# Fitting a minibinder around a tryptophan

A tryptophan on one of the target's helices is our landmark, because side chains from two binder helices gather around its ring. The target is the reductase component of 3-hydroxy-9,10-secoandrosta-1,3,5(10)-triene-9,17-dione monooxygenase from Bacillales, and its partner is an 84-residue minibinder.

Here is the target: MDQREFRNTLGTFATGVTIITVKGENGENIGLTANAFSSLSLDPPLILVCIDKNSYSVPAFQTGRPFVVNILSEEQESDCWTFAKKGTDKFANAQYELSEDGVPMLKENLSTLVCDVHEVLEGGDHWIVTGLVKAISRKEEKQPLLFYKGKICSISIPAANNQ

And here is the starting binder: MEELIRELLSLLERTGNGEYSYESLKVVFEEGSEELREAAIELAELGKNNPSVSPDDEEYKKLYKKFEELAYDLFWDFMNNRYQ

In silico complex, binder last:
Amino acid sequence: MDQREFRNTLGTFATGVTIITVKGENGENIGLTANAFSSLSLDPPLILVCIDKNSYSVPAFQTGRPFVVNILSEEQESDCWTFAKKGTDKFANAQYELSEDGVPMLKENLSTLVCDVHEVLEGGDHWIVTGLVKAISRKEEKQPLLFYKGKICSISIPAANNQ
Amino acid sequence: MEELIRELLSLLERTGNGEYSYESLKVVFEEGSEELREAAIELAELGKNNPSVSPDDEEYKKLYKKFEELAYDLFWDFMNNRYQ
């Protein structure tokens, strides 16, 4: 199968964008941009994210360890690219708070899911990391950052209903 | 570098391919392969030298197709944390 045609086909499925934050084994903050996120279960409350097997973040995703799913708002395109790039200083200009477990939560998120790693499953060139959701928050006034056909997009809301 | 980004942004907007943000084009120039950066520069120069270029222009279409395919590869890999 041609990989570019596969990517183009997958790109017709619009997604949000997330940044996954976690503490590394030495207590360092780790963050990476990902759009491969899904709800999974209501009872128990589970989500999943897909992490490239070659990512430096992989060792941080051990069963029982905490991580955060930062569901991005349209105001966070800069964070999206900062956390997608290879680099040592991703958090230098980021605005964030810490969860009870000390994991970064970005301040401008549309939604925040505080998780523990539940399982790590085989998924080809990615690990499927399921997360047991412990806490949630959302900002009702914000709009999502979207990824569609390989591009960052915004949702459009009819002006007649914004009174 | 900022001038090139703005020239490319302007060209893409006026030719109907303006789905790219300033920030995403900045990523192209900062993080893209040499081939992608070269395609982006050639497009920006085409727009600068031909302010009235049509989206149906054959040179524009060839350059844009090359740029779009390479940018897709970059943005996809970024969204799948491939280069972390």
């Amino acid at each position: 199968m041609d990989q570019r045609e596969f990517r183009n086909t997958l790109g017709t499925f619009a997604t949000g964008v997330t940044i996954i934050t976690v503490k590394g084994e030495n207590g360092e903050n780790i963050g990476l941009t990902a759009n491969a996120f899904s709800s999974l279960s209501l009872d128990p409350p589970l989500i999943l994210v897909c992490i490239d097997k070659n990512s430096y973040s992989v060792p941080a995703f051990q069963t029982g360890r905490p991580f955060v799913v930062n569901i991005l708002s349209e105001e966070q395109e800069s964070d999206c690219w900062t956390f997608a790039k290879k680099g040592t200083d991703k958090f230098a200009n980021a605005q964030y708070e810490l969860s009870e477990d000390g994991v970064p939560m970005l301040k401008e998120n549309l939604s925040t899911l505080v998780c523990d790693v539940h399982e790590v499953l085989e998924g080809g060139d990615h690990w499927i990391v399921t997360g047991l959701v412990k806490a949630i928050s959302r900002k009702e006034e914000k709009q999502p950052l979207l990824f569609y056909k390989g591009k960052i997009c915004s949702i459009s809301i009819p002006a007649a209903n914004n009174q | 570098m900022e001038e090139l980004i703005r020239e490319l942004l302007s060209l893409l907007e006026r030719t109907g391919n303006g789905e790219y943000s300033y920030e995403s084009l900045k990523v192209v120039f900062e993080e893209g392969s040499e081939e992608l950066r070269e395609a982006a520069i050639e497009l920006a120069e085409l727009g600068k030298n031909n302010p009235s270029v049509s989206p149906d222009d054959e040179e524009y279409k060839k350059l844009y197709k090359k740029f779009e395919e390479l940018a897709y590869d970059l943005f996809w890999d970024f969204m799948n944390n491939r280069y972390q």

Every structure and binding effect we discuss is a computed prediction, with no experiment behind it.

That tryptophan is W81, and with the target's V17 and F147 it offers a hydrophobic surface. Elsewhere the target presents positive charges at R4, R7, K85 and K151. Mutations are always in the binder, and each variant is compared with the parent sequence, meaning the best design so far. Mutations carry forward only when they improve on it.

## The hydrophobic surface and its rim

We begin with E31D and F75R, and the modelled interaction gets much weaker. D31 gains a salt bridge to the target's K85. R75 still lies against target W81, but trades contact with F147 for a hydrogen bond to the G150 backbone. A charge beside these aromatic rings may be costly, though we cannot separate the two mutations.

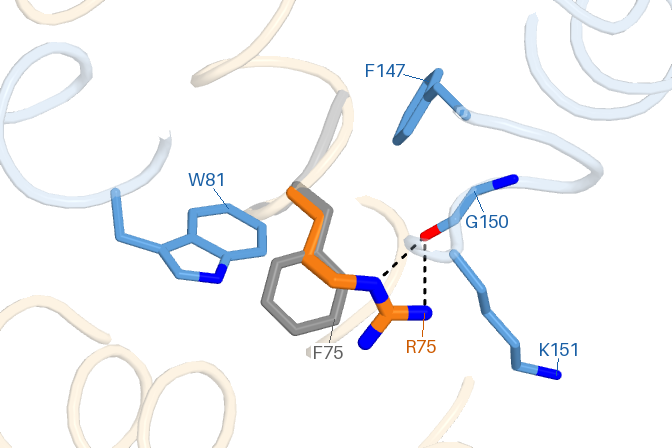
F75R near target W81, F147, G150 and K151, with the old side chain gray, the new one orange and target residues blue. Throughout, dashed lines are the polar contacts of just the one model drawn; the discussion ignores those that don't recur across predictions.

Next come Y20D and M79F, which are predicted to diminish binding. D20 pairs with the target's K151. F79 keeps methionine's neighbors and reaches target I152, but the backbone hydrogen bond to N35 disappears. Perhaps the rigid ring fits less comfortably than a flexible chain.

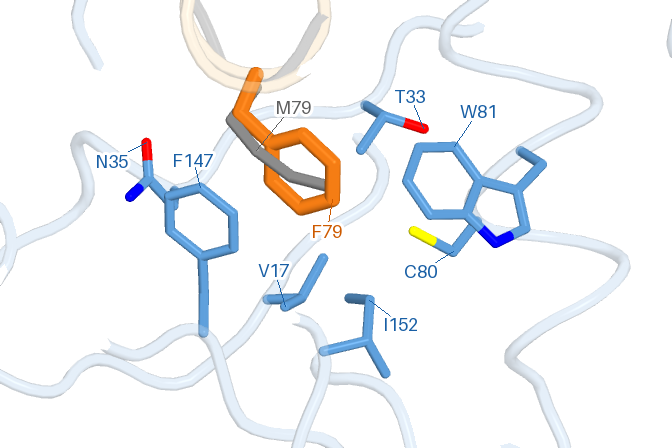
M79F among target V17, T33, N35, C80, W81, F147 and I152.

With E19D and D77H, predicted binding is essentially unchanged. D19 gains a salt bridge to target K151, while H77 replaces the salt bridge to target R7 with a hydrogen bond. The gain and loss may offset each other.

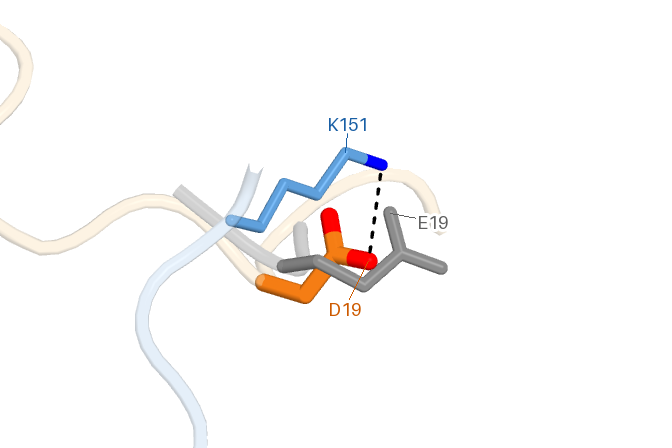
E19D beside target K151.

Now take F78M and Q84N. The predicted effect is positive, and this becomes the parent sequence. M78 stays against the target's W81 and A84 but leaves K85. The shorter N84 keeps target L32 and its hydrogen bond to K90, giving up F83 and A84. Smaller side chains may settle more easily, but the contacts alone don't explain the gain.

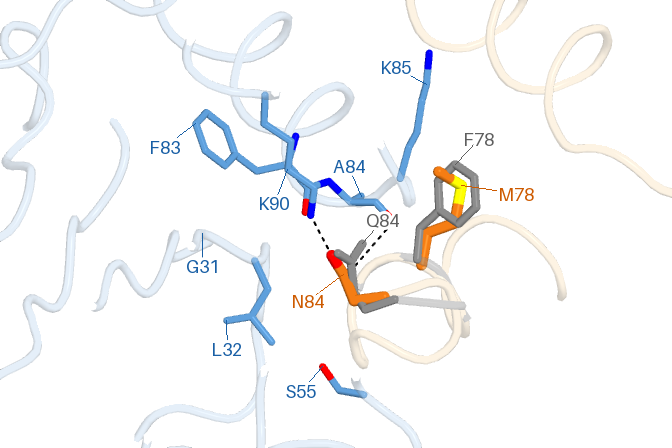
Q84N and F78M with target L32, F83, A84, K85 and K90.

## The end of helix 4 and its neighbors

D77Q with R82Y leaves the modelled interaction about where it was. Q77 loses the salt bridge to target R7, while Y82 rests against target D125 and H126 and hydrogen-bonds to D125. Again, this may be an even trade.

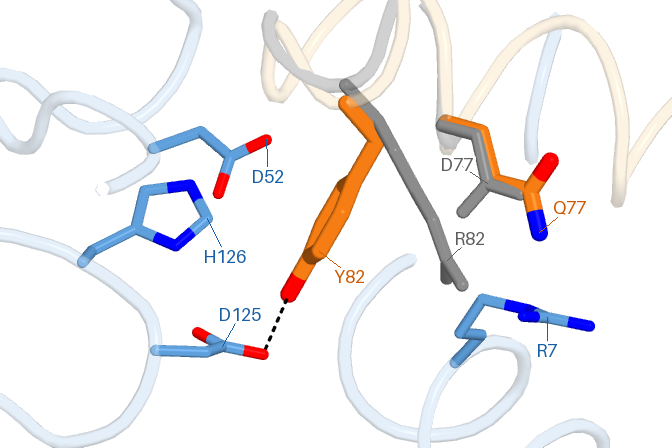
R82Y and D77Q with target R7, D52, D125 and H126.

The variant carrying E69D and N80Q is predicted to bind better, so we keep both. D69 preserves the salt bridge to target R4. Q80 retains the backbone hydrogen bond to target H126 and adds a hydrogen bond to N35. Glutamine's extra carbon plausibly brings its amide within reach.

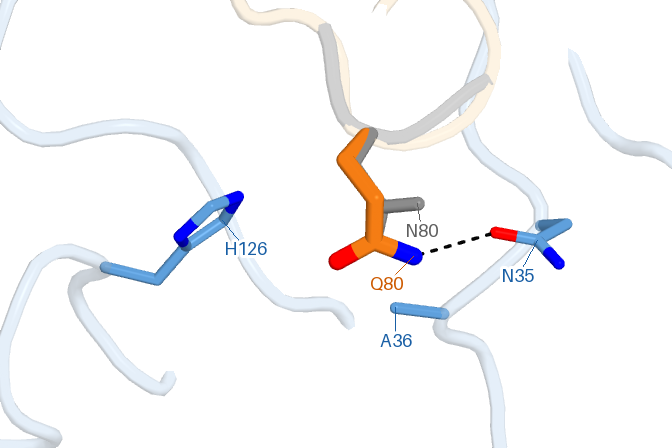
N80Q beside target N35, A36 and H126.

What about V27M with Q80L? The modelled interaction gets weaker. M27 extends to target K85, but leucine has no polar group to maintain the bond to target N35. That loss may matter, although the binder's E68 also loses its salt bridge to target K151, and binder F75 slips off target F147.

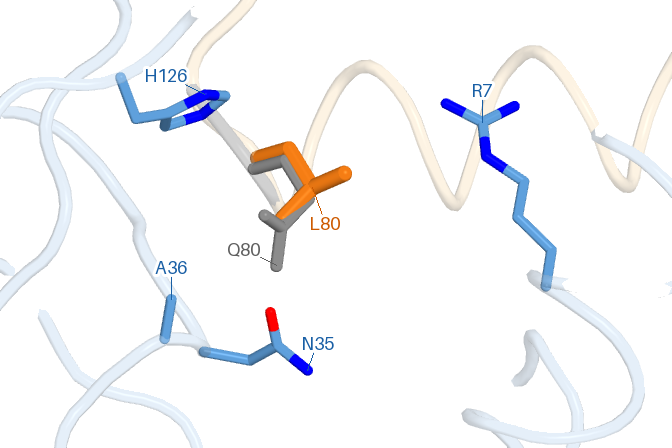
Q80L with target R7, N35, A36 and H126.

V27A and R82K together have a neutral predicted effect. A27 only grazes target W81, and K82 gives up arginine's salt bridges to target D52 and D125, sitting near the like-charged R7. Those contacts may be dispensable, or new ones, such as binder E23 against target W81, may compensate.

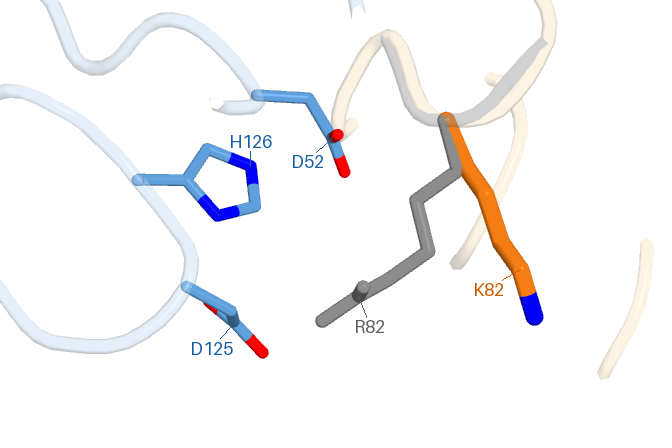
R82K near target D52, D125 and H126.

## The flanking loops

S21M and E23F are predicted to diminish binding sharply. Both new side chains touch the target's E77, but serine's hydrogen bond to it is gone, as is glutamate's to the target's S78 backbone. Binder S24 also shifts from target W81 to E77. Removing a repulsion between acids apparently cannot make up for this disruption.

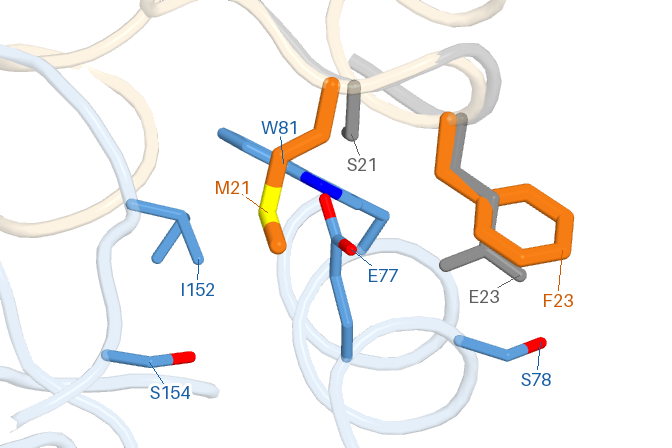
E23F and S21M with target E77, S78, W81 and I152.

For S21N with N81Q, the predicted effect is negative. N21 still hydrogen-bonds to target E77. The longer Q81 keeps its bond to the target's D52 backbone but switches from C50 to T33, and binder N84 leaves target L32. Amide reach may matter along this strand.

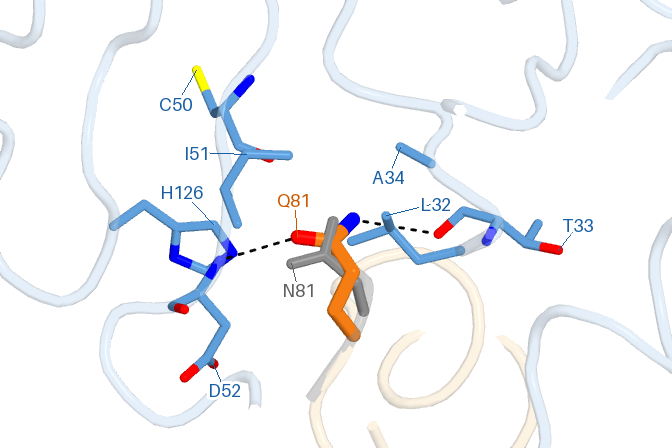
N81Q among target L32, T33, C50 and D52.

## Along helix 4

Combine D73W with M78Q, and the variant is predicted to bind worse. W73 lies against the target's Q3, R4 and R7 but cannot reproduce aspartate's salt bridges, and binder D77 loses its bridge too. Q78 keeps methionine's neighbors while placing a polar amide against target W81. Either change could be responsible.

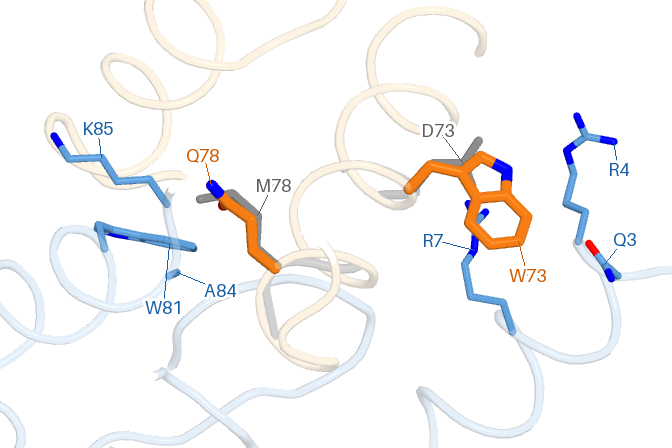
M78Q and D73W with target Q3, R4, R7, W81 and A84.

With M79E and N84Q, the modelled interaction gets far weaker. E79 holds the backbone bond to target N35 but loses V17, T33, C80 and W81; a carboxylate probably suits this largely nonpolar pocket poorly. Meanwhile, Q84 lets go of target L32, Y56 and K90, which may add to the cost.

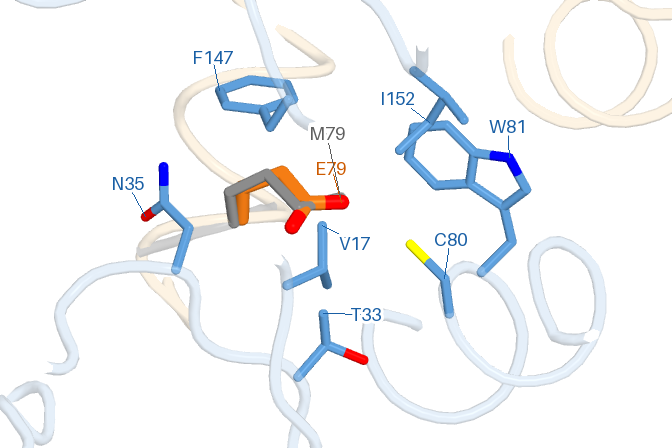
M79E among target V17, T33, N35, C80, W81 and F147.

E19D returns alongside F75A, and predicted binding hardly moves. In this parent sequence E19 already pairs with target K151, and D19 does the same. A75 keeps target F147 while losing W81 and G150. The ring therefore looks dispensable, suggesting that the earlier F75R variant suffers from the added charge or bulk, or from E31D.

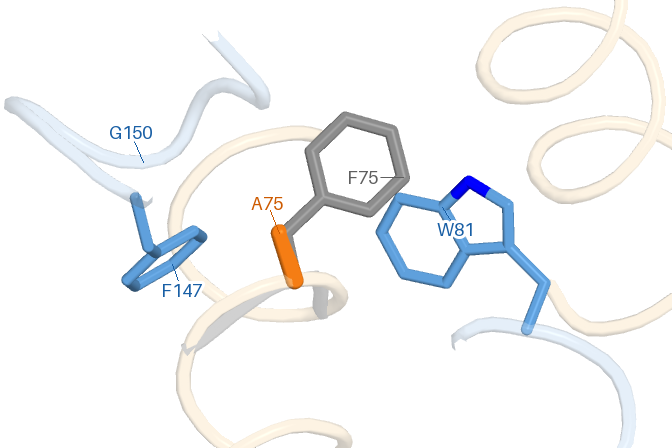
F75A beside target W81, F147 and G150.

Q80H and Y83K have a negative predicted effect. K83 gains a backbone hydrogen bond to target K86, but H80 loses the bond to target N35, and binder M79 draws away from target V17. As with leucine, the result is consistent with a useful role for glutamine's amide.

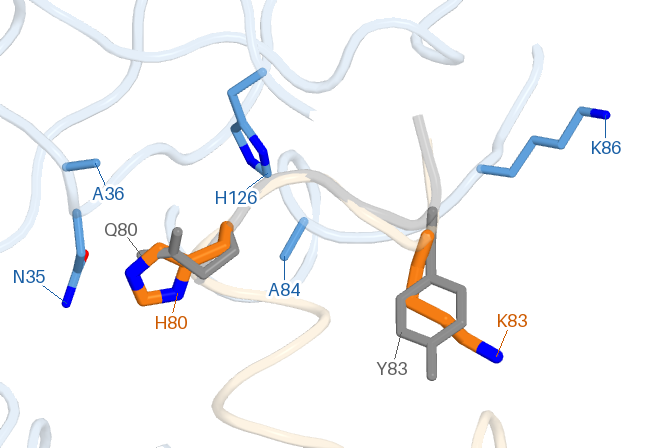
Q80H and Y83K with target N35, A84, K86 and H126.

Now consider Y72G and W76F. They are predicted to boost binding, and both enter the parent sequence. G72 sheds tyrosine's contacts with target R7, N8 and K149, while F76 keeps tryptophan's with target R7, L10 and F147. Binder D73 now also nestles against R7. Relief of crowding is possible, but the contacts offer no firm explanation.

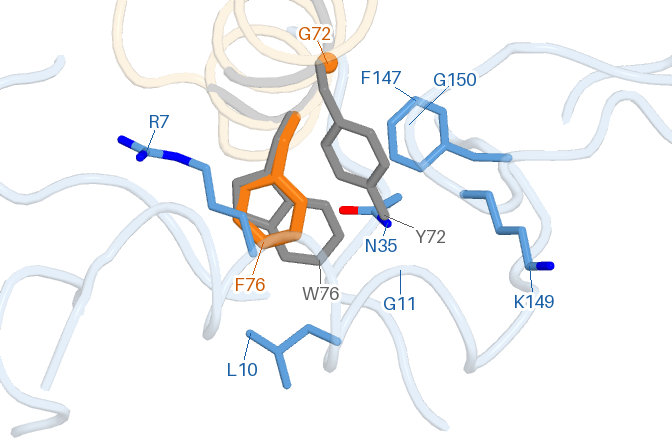
W76F and Y72G with target R7, L10, F147, K149 and G150.

## The binder's tail and the polar edges

The variant with M78W and Y83L is predicted to bind much worse. W78 reaches target K85, and L83 meets target K86, but binder E30 loses its salt bridge to K85. The bulky indole may disturb that lysine, which would fit the earlier gain when methionine replaces phenylalanine.

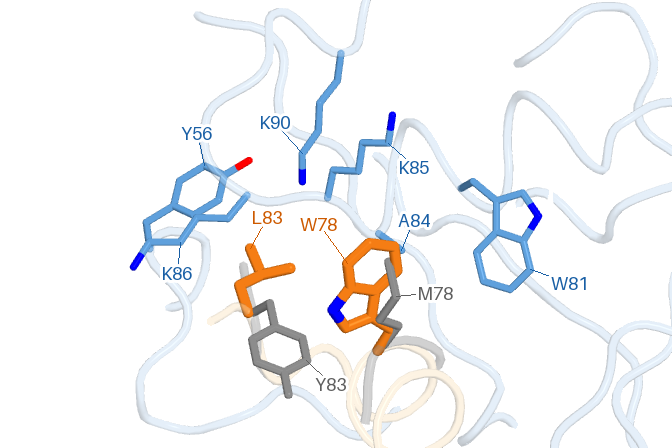
M78W and Y83L with target Y56, W81, A84, K85 and K86.

Introduce E23Y and N81Y, and the modelled interaction weakens. Y81 spreads across the target from L32 to H126, yet forfeits the hydrogen bonds to the C50 and D52 backbone. Y23 likewise loses the bond to target S78. Broader contact seems a poor substitute for these polar links.

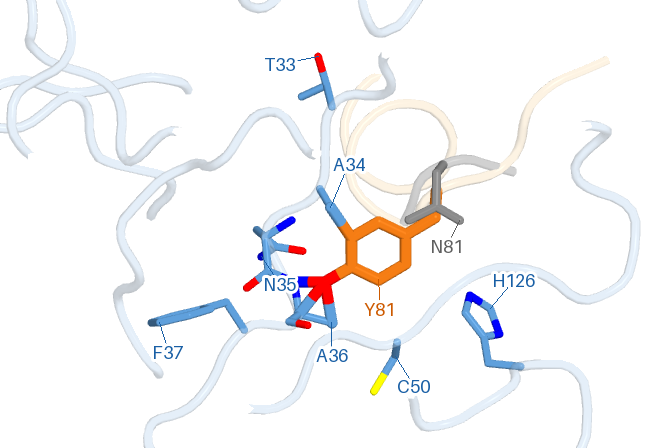
N81Y among target T33, A34, A36, C50 and H126.

Pairing S21N with D77G is predicted to diminish binding. N21 keeps the hydrogen bond to target E77, while G77 loses the salt bridge to target R7. Since variants with histidine or glutamine there hold steady, glycine's tendency to loosen a helix is a likelier cause than lost charge. S21N, present in another weaker variant, could also contribute.

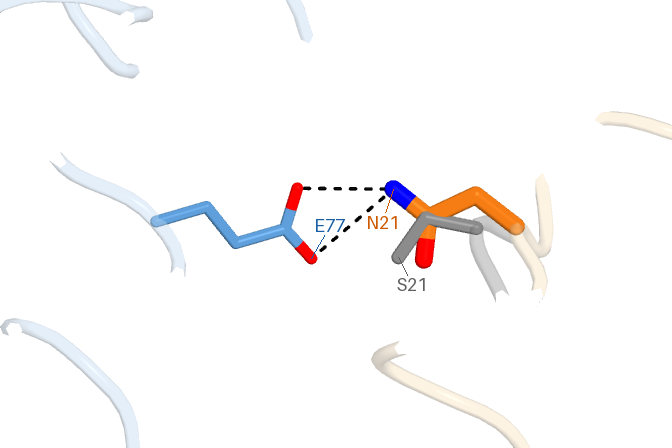
S21N beside target E77.

## The whole interface

The best design overall carries E69D, Y72G, W76F, F78M, N80Q and Q84N. It is predicted to bind far better than the starting binder, and its interface is modelled with confidence.

Here is its sequence: MEELIRELLSLLERTGNGEYSYESLKVVFEEGSEELREAAIELAELGKNNPSVSPDDEEYKKLYKKFEDLAGDLFFDMMQNRYN

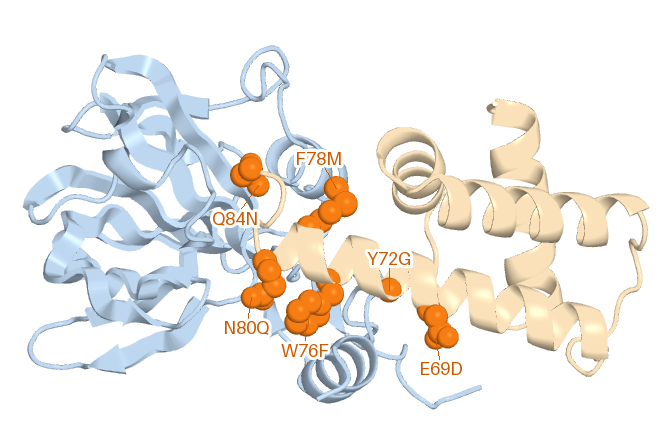
The final complex, with the target pale blue, the binder pale orange and side chains that differ from the start as orange spheres.

So what does this target want? Because the mutations come in pairs, preferences at single positions remain inferences. At the center, the predictions favor moderately sized hydrophobic side chains: binder M78 against target W81 and A84, binder M79 among target V17, W81 and F147, and binder F76 against target L10 and F147. Large rings at binder positions 72 and 75 appear optional.

Beside that center, they favor amides of suitable length: binder Q80 for target N35, binder N81 for the target's C50 and D52 backbone, and binder N84 for target K90. At the edges, they favor keeping acids at binder positions 30, 68, 69 and 73, facing the target's lysines and arginines, along with the hydrogen bonds of binder S21 and E23.

The predictions argue against a charge at binder position 75 or 79, aromatic bulk at 78, 79 or 81, glycine at 77, and large hydrophobic groups in place of the polar contacts around the rim.